User: How does a small protein hold on to a site that combines a strand edge, with backbone groups needing hydrogen bonds, and helices bearing both greasy and charged side chains? The target is a bacterial EthD family reductase, and the design is a 74-residue minibinder.

Target: MPKLLVLLLFLSAASLSAQGAPPQGAADQPYTVEYYYKVQWGHQQEFLDLFLKNHFPLLKKIVATGRMLSVKIESPAYHTTEDGRWDYRVTIRFRNSTAATTTNPDEERLIHELWPDQATYKREEQRRFEILLAHWDLPVTDITPK

Starting binder: MPTDRIYTTKPAAFARFRRRLRAFRRARRRSGRRRSPAARRRQRLEVILPDGAVYRFNLDADERQLFLDTMRLI

Structure prediction before any mutation:
């Protein structure tokens, strides 16, 4: 005897793959990275000129999109010992940690728009890194005293 | 002196670079094209990831360009 079983299919909506807990520092909070450049002695001005020509305009465009919140360029007022020396520091506040640690999908397009002469752009960017002794990224966390 | 040490916060971009470098080197070997001694000159690069892992390379000028294009360092 076939009996018609009205099966209420409770398709529980597939559990949304619930957002996992945010990483430490939560993905939607500003994320600050300091970028340090130790330049070969005698080449500090050359590095700055190349940075301002071939990199800073891109950073300004990215700030305009909101992926970066701010960019600051600093040099030390005094030289330290050689072991501690850095010549420039760029501090970037990113929208979040994802913005800081992943490739910007718009970056290739922006680079081609800003520097149509790609052969010169690439040669000069390679030069900007060739005159460094070291380059390091340092994410930093605010400590808010209570 | 050329840059010999980079500490990066972009492990996914670095993983892409490693894959691209292997593919680039395979394609170059298959092409058999001759290159000048200057173009073949290799320079050391050390990359340090956030977990402290260290990778060492000797890269020629084209391979350094591939590194910069892939990593998009600040």
């Amino acid at each position: 005897m076939p009996k018609l079983l009205v099966l209420l299919l409770f398709l529980s909506a597939a559990s949304l793959s619930a957002q996992g807990a945010p990483p430490q520092g939560a993905a939607d909070q500003p994320y600050t990275v300091e970028y340090y450049y130790k330049v070969q002695w005698g080449h500090q001005q050359e590095f700055l000129d190349l940075f301002l020509k071939n990199h800073f305009p891109l950073l300004k465009k990215i700030v305009a999109t909101g992926r970066m919140l701010s960019v600051k360029i600093e040099s030390p007022a005094y030289h330290t010992t050689e072991d501690g020396r850095w010549d420039y520091r760029v501090t970037i506040r990113f929208r979040n940690s994802t913005a800081a640690t992943t490739t910007n999908p718009d970056e290739e397009r922006l680079i081609h728009e800003l520097w149509p002469d790609q052969a010169t752009y690439k040669r000069e960017e390679q030069r900007r890194f060739e005159i460094l002794l070291a380059h390091w990224d340092l994410p930093v966390t605010d400590i808010t005293p209570k | 002196m050329p840059t010999d040490r980079i500490y990066t916060t972009k492990p996914a971009a670095f993983a892409r670079f490693r894959r691209r470098l292997r593919a680039f080197r395979r394609a170059r070997r298959r092409s058999g094209r001759r290159r000048s001694p200057a173009a073949r000159r290799r320079q050391r690069l050390e990359v340090i990831l956030p977990d402290g892992a260290v990778y060492r390379f000797n890269l020629d000028a084209d391979e350094r360009q591939l590194f910069l294009d892939t990593m998009r360092l600040i």

Advisor: It has to cover nonpolar surface while replacing the water that polar groups give up. All structures and binding changes here come from computational predictions, not measurements. Each trial edits the best binder so far, the incumbent, and is compared with it.

User: What does T to A at position 9 do?

Advisor: This loop threonine hydrogen-bonds to target D137 through backbone and side chain, and rests against P139. Predicted binding is about the same, so the start stays. Alanine keeps only the backbone bond, while binder R5 gains contacts with target L133 and A134, which may compensate.

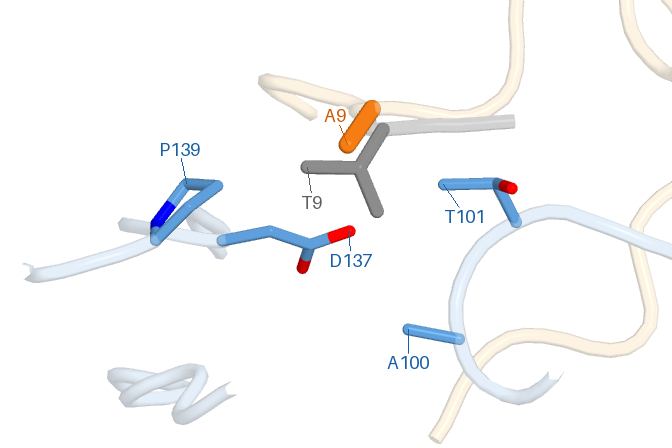
T to A at position 9 near target D137 and P139, with the old side chain gray, the new one orange and target residues blue. These views use one predicted model apiece and draw its polar contacts as dashes; the text goes by what most predictions agree on, which may be fewer bonds.

User: And T to D at position 9 with I to P at position 74?

Advisor: T9 holds target D137, while the terminal I74 nestles against target Y35, L59 and I92 and bonds to Y37 through its backbone. The pair is expected to hurt, and no reliable pose emerges. Aspartate may repel D137, or proline may fill the hydrophobic patch poorly.

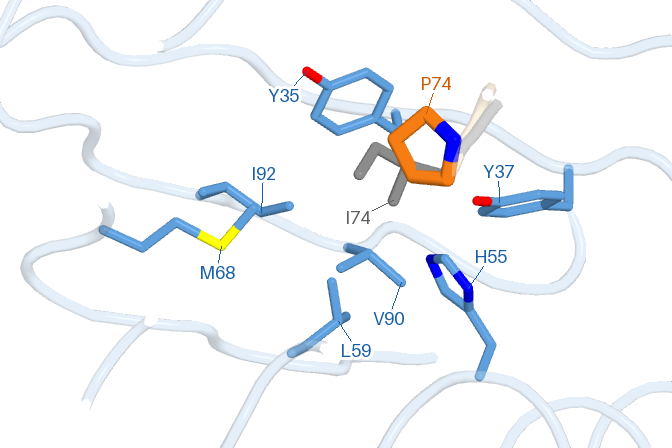
I to P at position 74 among target Y35, Y37, L59 and I92.

User: What about R to H at position 16?

Advisor: In the binder's first helix, R16 hydrogen-bonds to target T103. Predicted binding hardly moves, and the edit is not kept. Histidine makes no lasting contact, suggesting that the bond is dispensable.

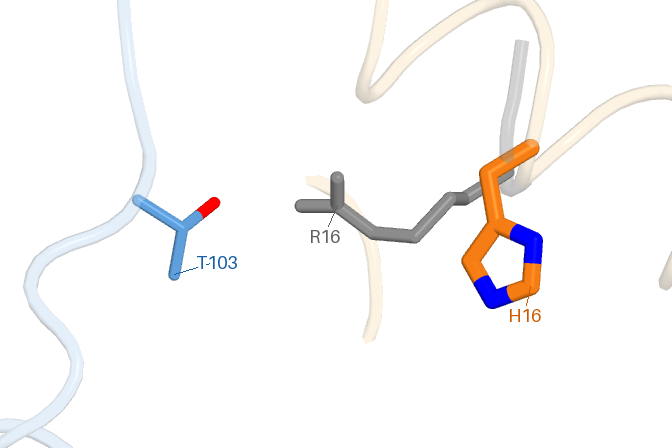
R to H at position 16 beside target T103.

User: Suppose we combine R to V at position 5 and Y to E at position 7?

Advisor: Both lie in the binder's first strand. Their backbones pair with target H135, and Y7 also bonds to target D137 and leans on W136. Predicted binding is stronger, making this the incumbent. E7 retains tyrosine's contacts, while V5 adds a backbone bond to target L133 and packing against A134. Valine's preference for strands may steady the pairing, but neither edit is isolated.

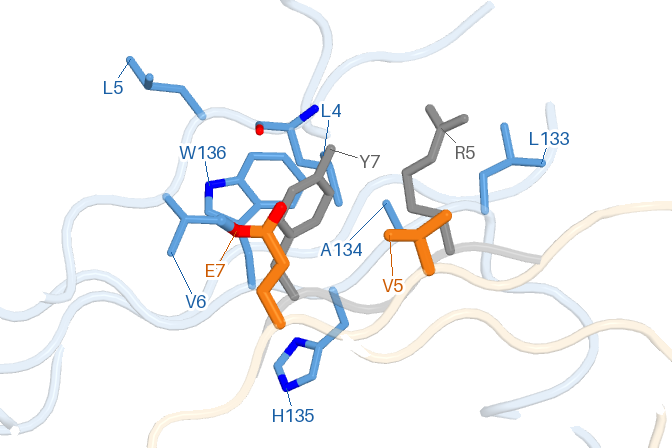
R to V at position 5 and Y to E at position 7 along target L133 to W136.

User: How does R to H at position 72 fare?

Advisor: This loop arginine lies against target E107 and I111. Predicted binding is much weaker, and the binder cannot be placed with confidence. Histidine is shorter and mostly neutral, so it probably suits this acidic stretch of helix less well.

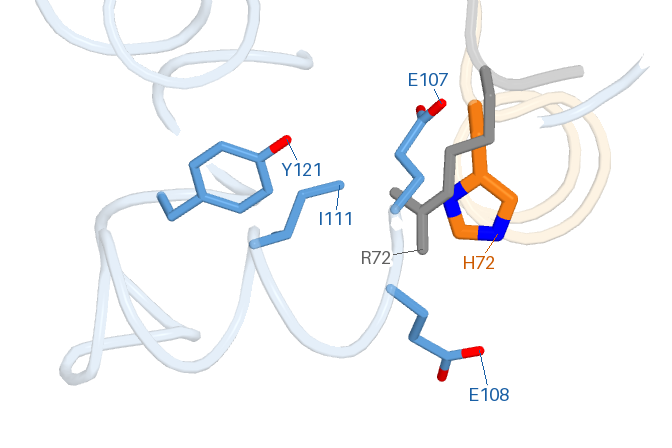
R to H at position 72 near target E107, E108 and I111.

User: What of P to V at position 2 plus K to Y at position 10?

Advisor: Both are in loops: P2 contacts target Q40 and L133, and K10 grazes target A100 and T101. The combination is computed to be unfavorable. Y10 packs against both its neighbors and bonds to the A100 backbone, but V2 makes only glancing contact, and binder E7 loses its backbone bond to target D137. The losses may outweigh the gains, though either edit could be responsible.

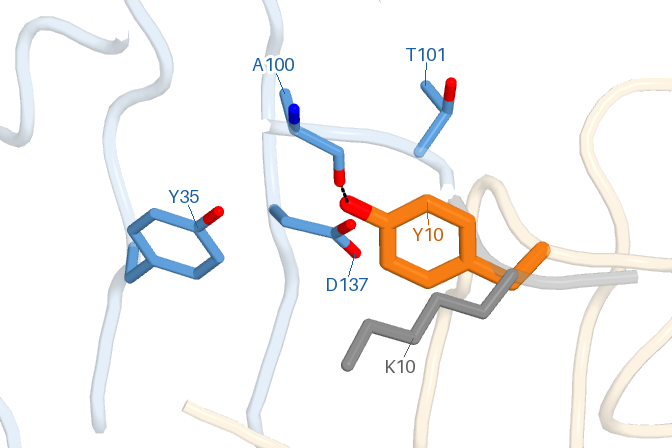
K to Y at position 10 beside target A100 and T101.

User: And E to R at position 7 with L to I at position 68?

Advisor: E7 pairs with the target strand and touches W136; L68, in the binder's second helix, sits on target Q126 and F129. Predicted binding weakens. R7 and I68 preserve those contacts and I68 adds target E125, but binder I74 loses its hold on target I92 and H135. Isoleucine's branching near the backbone might shift the helix and tail, although this trial cannot separate the edits.

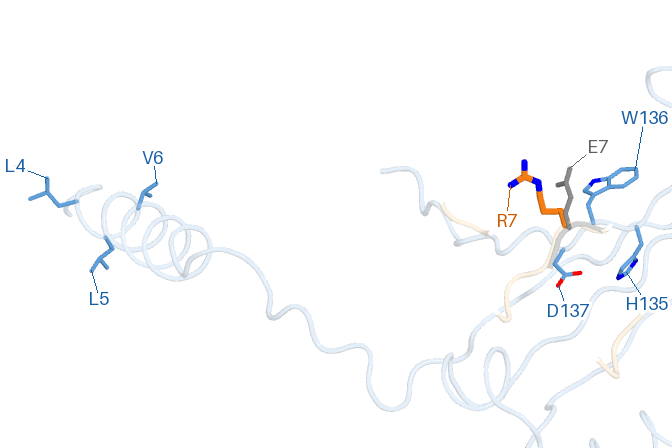
E to R at position 7 by target H135, W136 and D137.

User: What follows from L to K at position 49 and Q to S at position 65?

Advisor: L49, in the binder's second strand, has no persistent target contact, whereas helical Q65 touches target K122 and hydrogen-bonds to Q126. Together the edits are expected to hurt badly, leaving no dependable pose. Serine may be too short to reach, or lysine may disturb the binder's own fold.

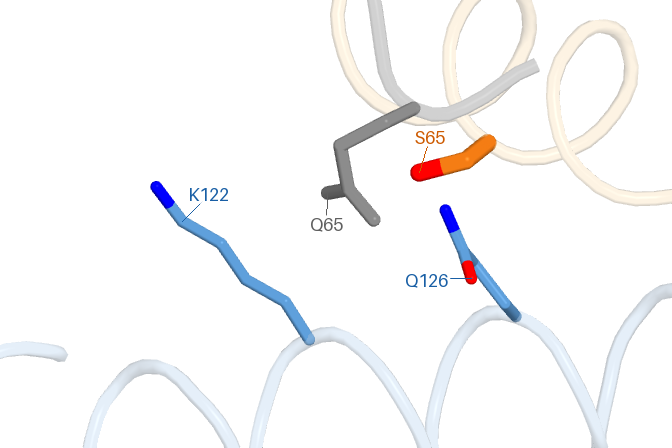
Q to S at position 65 near target K122 and Q126.

User: How about R to F at position 64?

Advisor: From the second helix, R64 hydrogen-bonds to target Q126 and forms a salt bridge with E130. The edit is computed to be favorable and joins the incumbent. Phenylalanine settles against target Q126 and F129, although binder T9 loses its contacts with target D137. Covering an aromatic surface plausibly repays more than a salt bridge that competes with water.

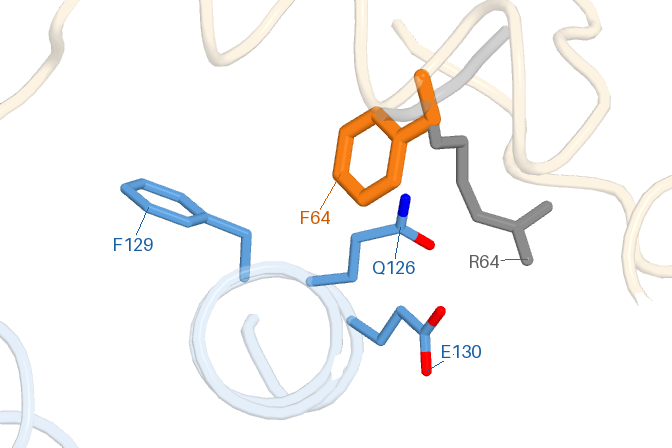
R to F at position 64 with target Q126, F129 and E130.

User: What happens with P to T at position 2?

Advisor: Proline here rests on target L133. Predicted binding is far weaker, with the pose uncertain. Its ring may restrain the start of the chain beside the pairing strand, an inference that also fits the earlier valine variant.

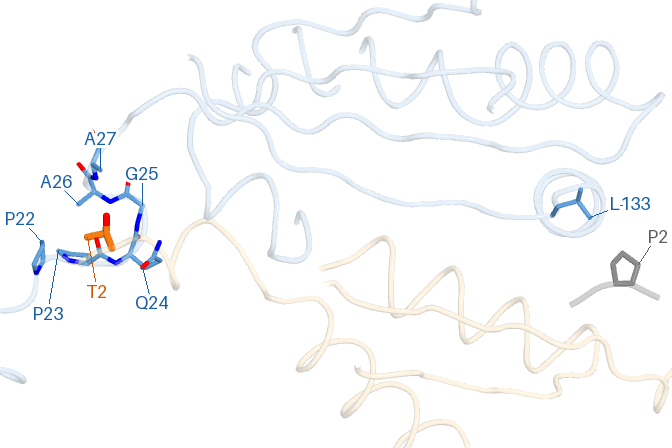
P to T at position 2, laid onto the earlier design's pose, near target L133.

User: And E to R at position 7 alone?

Advisor: E7 makes backbone bonds to target H135 and D137 and touches W136. Predicted binding is essentially unchanged, so glutamate stays. Arginine makes the same contacts despite its opposite charge, as expected if backbone pairing matters most. That points toward isoleucine at position 68 as the earlier liability, though the incumbent has since changed.

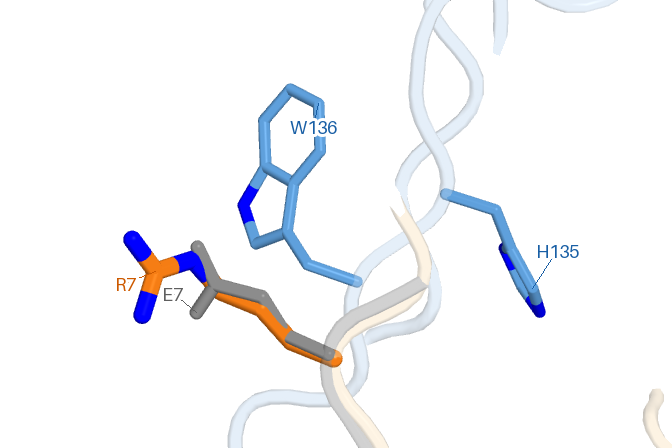
E to R at position 7 beside target H135 and W136.

User: What does L to R at position 68 do?

Advisor: Leucine covers part of target Q126 and F129. The edit is computed to be strongly unfavorable, and no trustworthy pose results. A long, charged side chain probably fits poorly where leucine shields an aromatic ring.

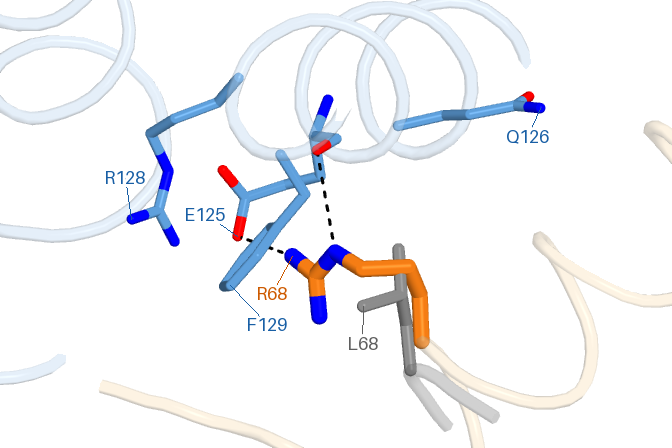
L to R at position 68 among target E125, Q126, R128 and F129.

User: Consider T to M at position 3 with E to L at position 7.

Advisor: The loop residue T3 just brushes target L133, and E7 lies along target H135 to D137. Predicted binding is comparable, and the incumbent stands. M3 reaches target F129 and L132, L7 keeps the strand contacts, and binder M1, D4 and T9 gain backbone bonds. The contacts do not explain why these additions bring no benefit.

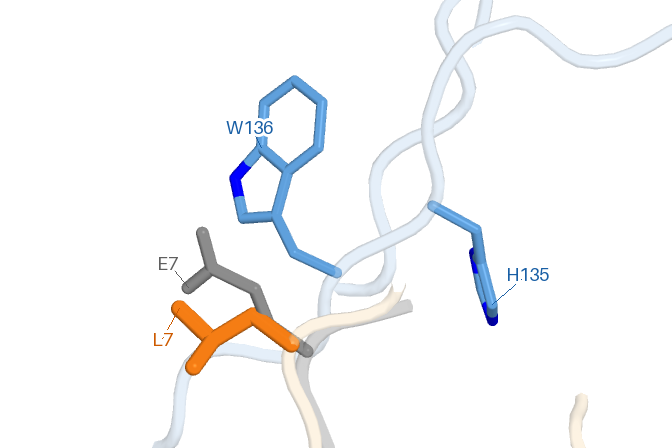
E to L at position 7 next to target H135 and W136.

User: What about R to H at position 16 together with Q to T at position 65?

Advisor: R16 now only skims target T103, while Q65 engages target K122 and Q126. The pair is expected to hurt. H16 has no stable contact; T65 keeps the Q126 bond but loses the K122 packing, though binder D69 forms a salt bridge with that lysine. Since histidine alone is neutral in the earlier trial, the short, branched threonine is the likelier cause.

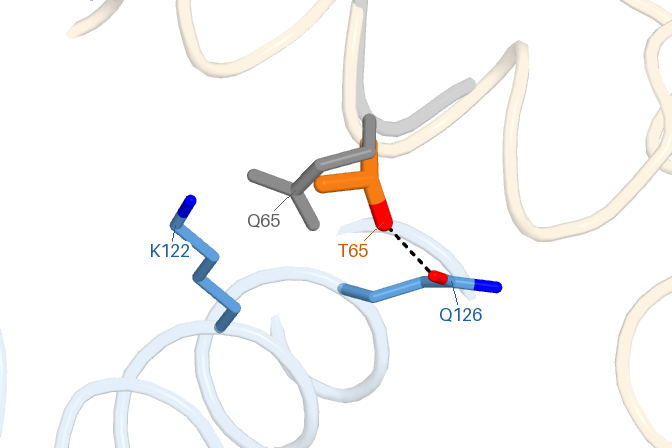
Q to T at position 65 by target K122 and Q126.

User: And K to M at position 10?

Advisor: Lysine makes only faint contact with target A100. Predicted binding is much weaker, and the binder has no well-defined placement. So slight a contact cannot explain this; the lost charge may matter.

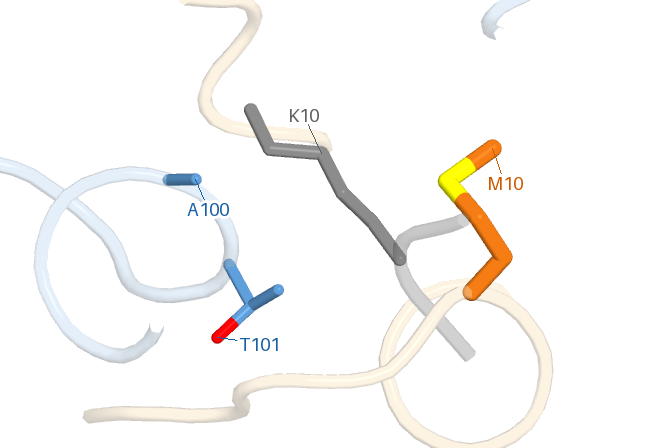
K to M at position 10, overlaid on the earlier design's pose, near target A100 and T101.

User: How does L to Y at position 73 turn out?

Advisor: In the binder's tail, L73 leans on target F129. The edit is expected to hurt greatly. Tyrosine instead contacts target L59, I62, M68 and E107. Its larger ring may not fit leucine's place, and the new neighbors apparently cannot substitute for F129.

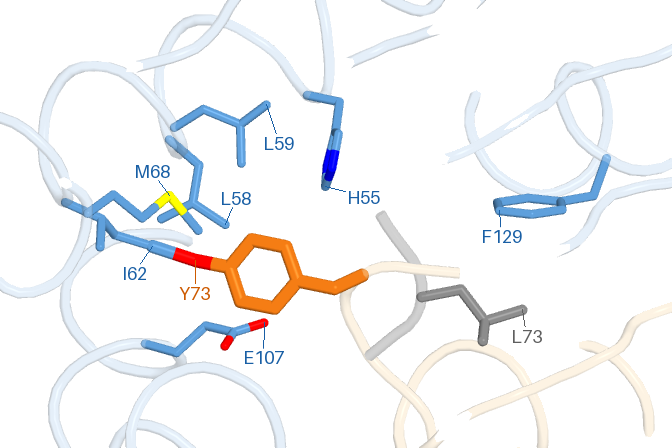
L to Y at position 73 with target L59, I62, M68, E107 and F129.

User: What of E to R at position 7 plus L to E at position 68?

Advisor: E7 pairs with the target strand, and L68 meets target Q126 and F129. This is computed to be highly unfavorable. R7 holds its contacts, but E68 scarcely reaches the target helix. Binder Q65 loses its bond to target Q126 and binder I74 leaves target L59, despite gains at binder T9 and R72. With arginine neutral alone, the likely fault is a charge replacing leucine's nonpolar packing.

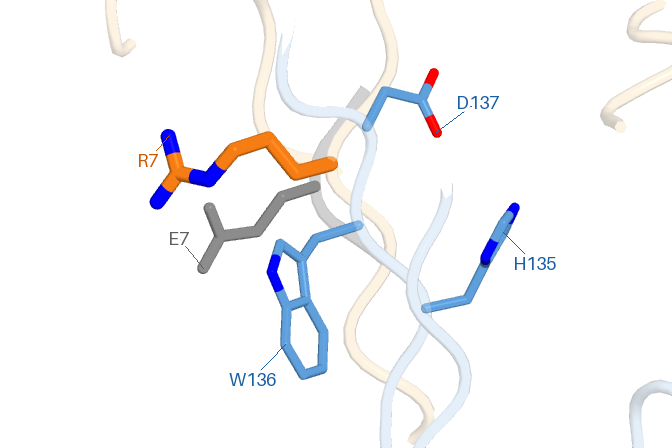
E to R at position 7 alongside target H135, W136 and D137.

User: What does K to W at position 10 do?

Advisor: Again the lysine merely grazes target A100. Predicted binding is far weaker, without a credible pose. Tyrosine, methionine and tryptophan all remove charge and add hydrophobic surface, so this loop may prefer a charged residue, though the contacts do not show why.

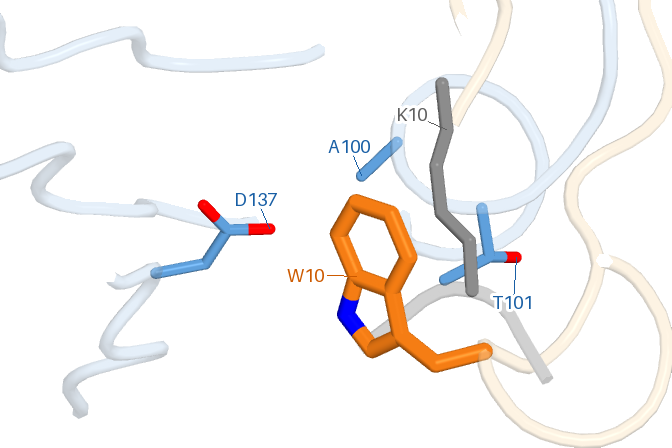
K to W at position 10, placed on the earlier design's pose, near target A100, T101 and D137.

User: And D to L at position 4?

Advisor: This first-strand aspartate lies against target L132. The edit is expected to help and is kept. Leucine contacts both target L132 and F129; meanwhile binder T9 regains a bond to target D137 as binder E7 loses one. Replacing a carboxylate probably avoids the cost of stripping water from a charge beside two hydrophobic residues.

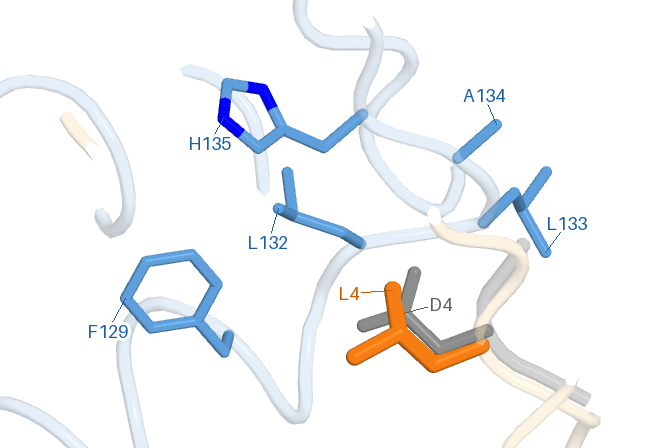
D to L at position 4 beside target F129 and L132.

User: Which design is best overall?

Advisor: It carries D to L at position 4, R to V at position 5, Y to E at position 7 and R to F at position 64. Its predicted binding is far stronger than the start's, and its interface is modelled confidently.

Final binder: MPTLVIETTKPAAFARFRRRLRAFRRARRRSGRRRSPAARRRQRLEVILPDGAVYRFNLDADEFQLFLDTMRLI

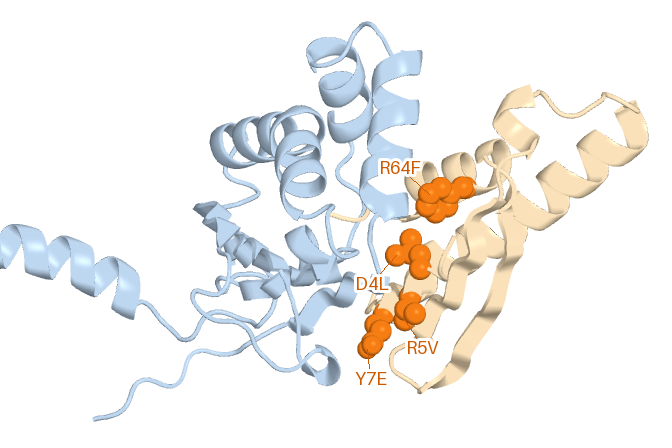
The whole final complex, with the target pale blue, the binder pale orange and side chains that differ from the start as orange spheres.

User: So what does this target want from a binder?

Advisor: The predictions favor a strand paired with target L133 to H135, with valine at binder position 5 and latitude at position 7, where glutamate, arginine and leucine all keep the pairing. They also favor nonpolar side chains around target F129, supplied by binder L4, F64, L68 and L73, while binder I74 covers target Y35, L59 and I92.

Around that core, they favor keeping binder Q65 against target K122 and Q126, a long positive side chain at position 72 near target E107, proline at position 2 and lysine at position 10. They argue against charge at position 68, tyrosine at position 73 and hydrophobic replacements at position 10, and against assuming that a residue with little target contact is free to change.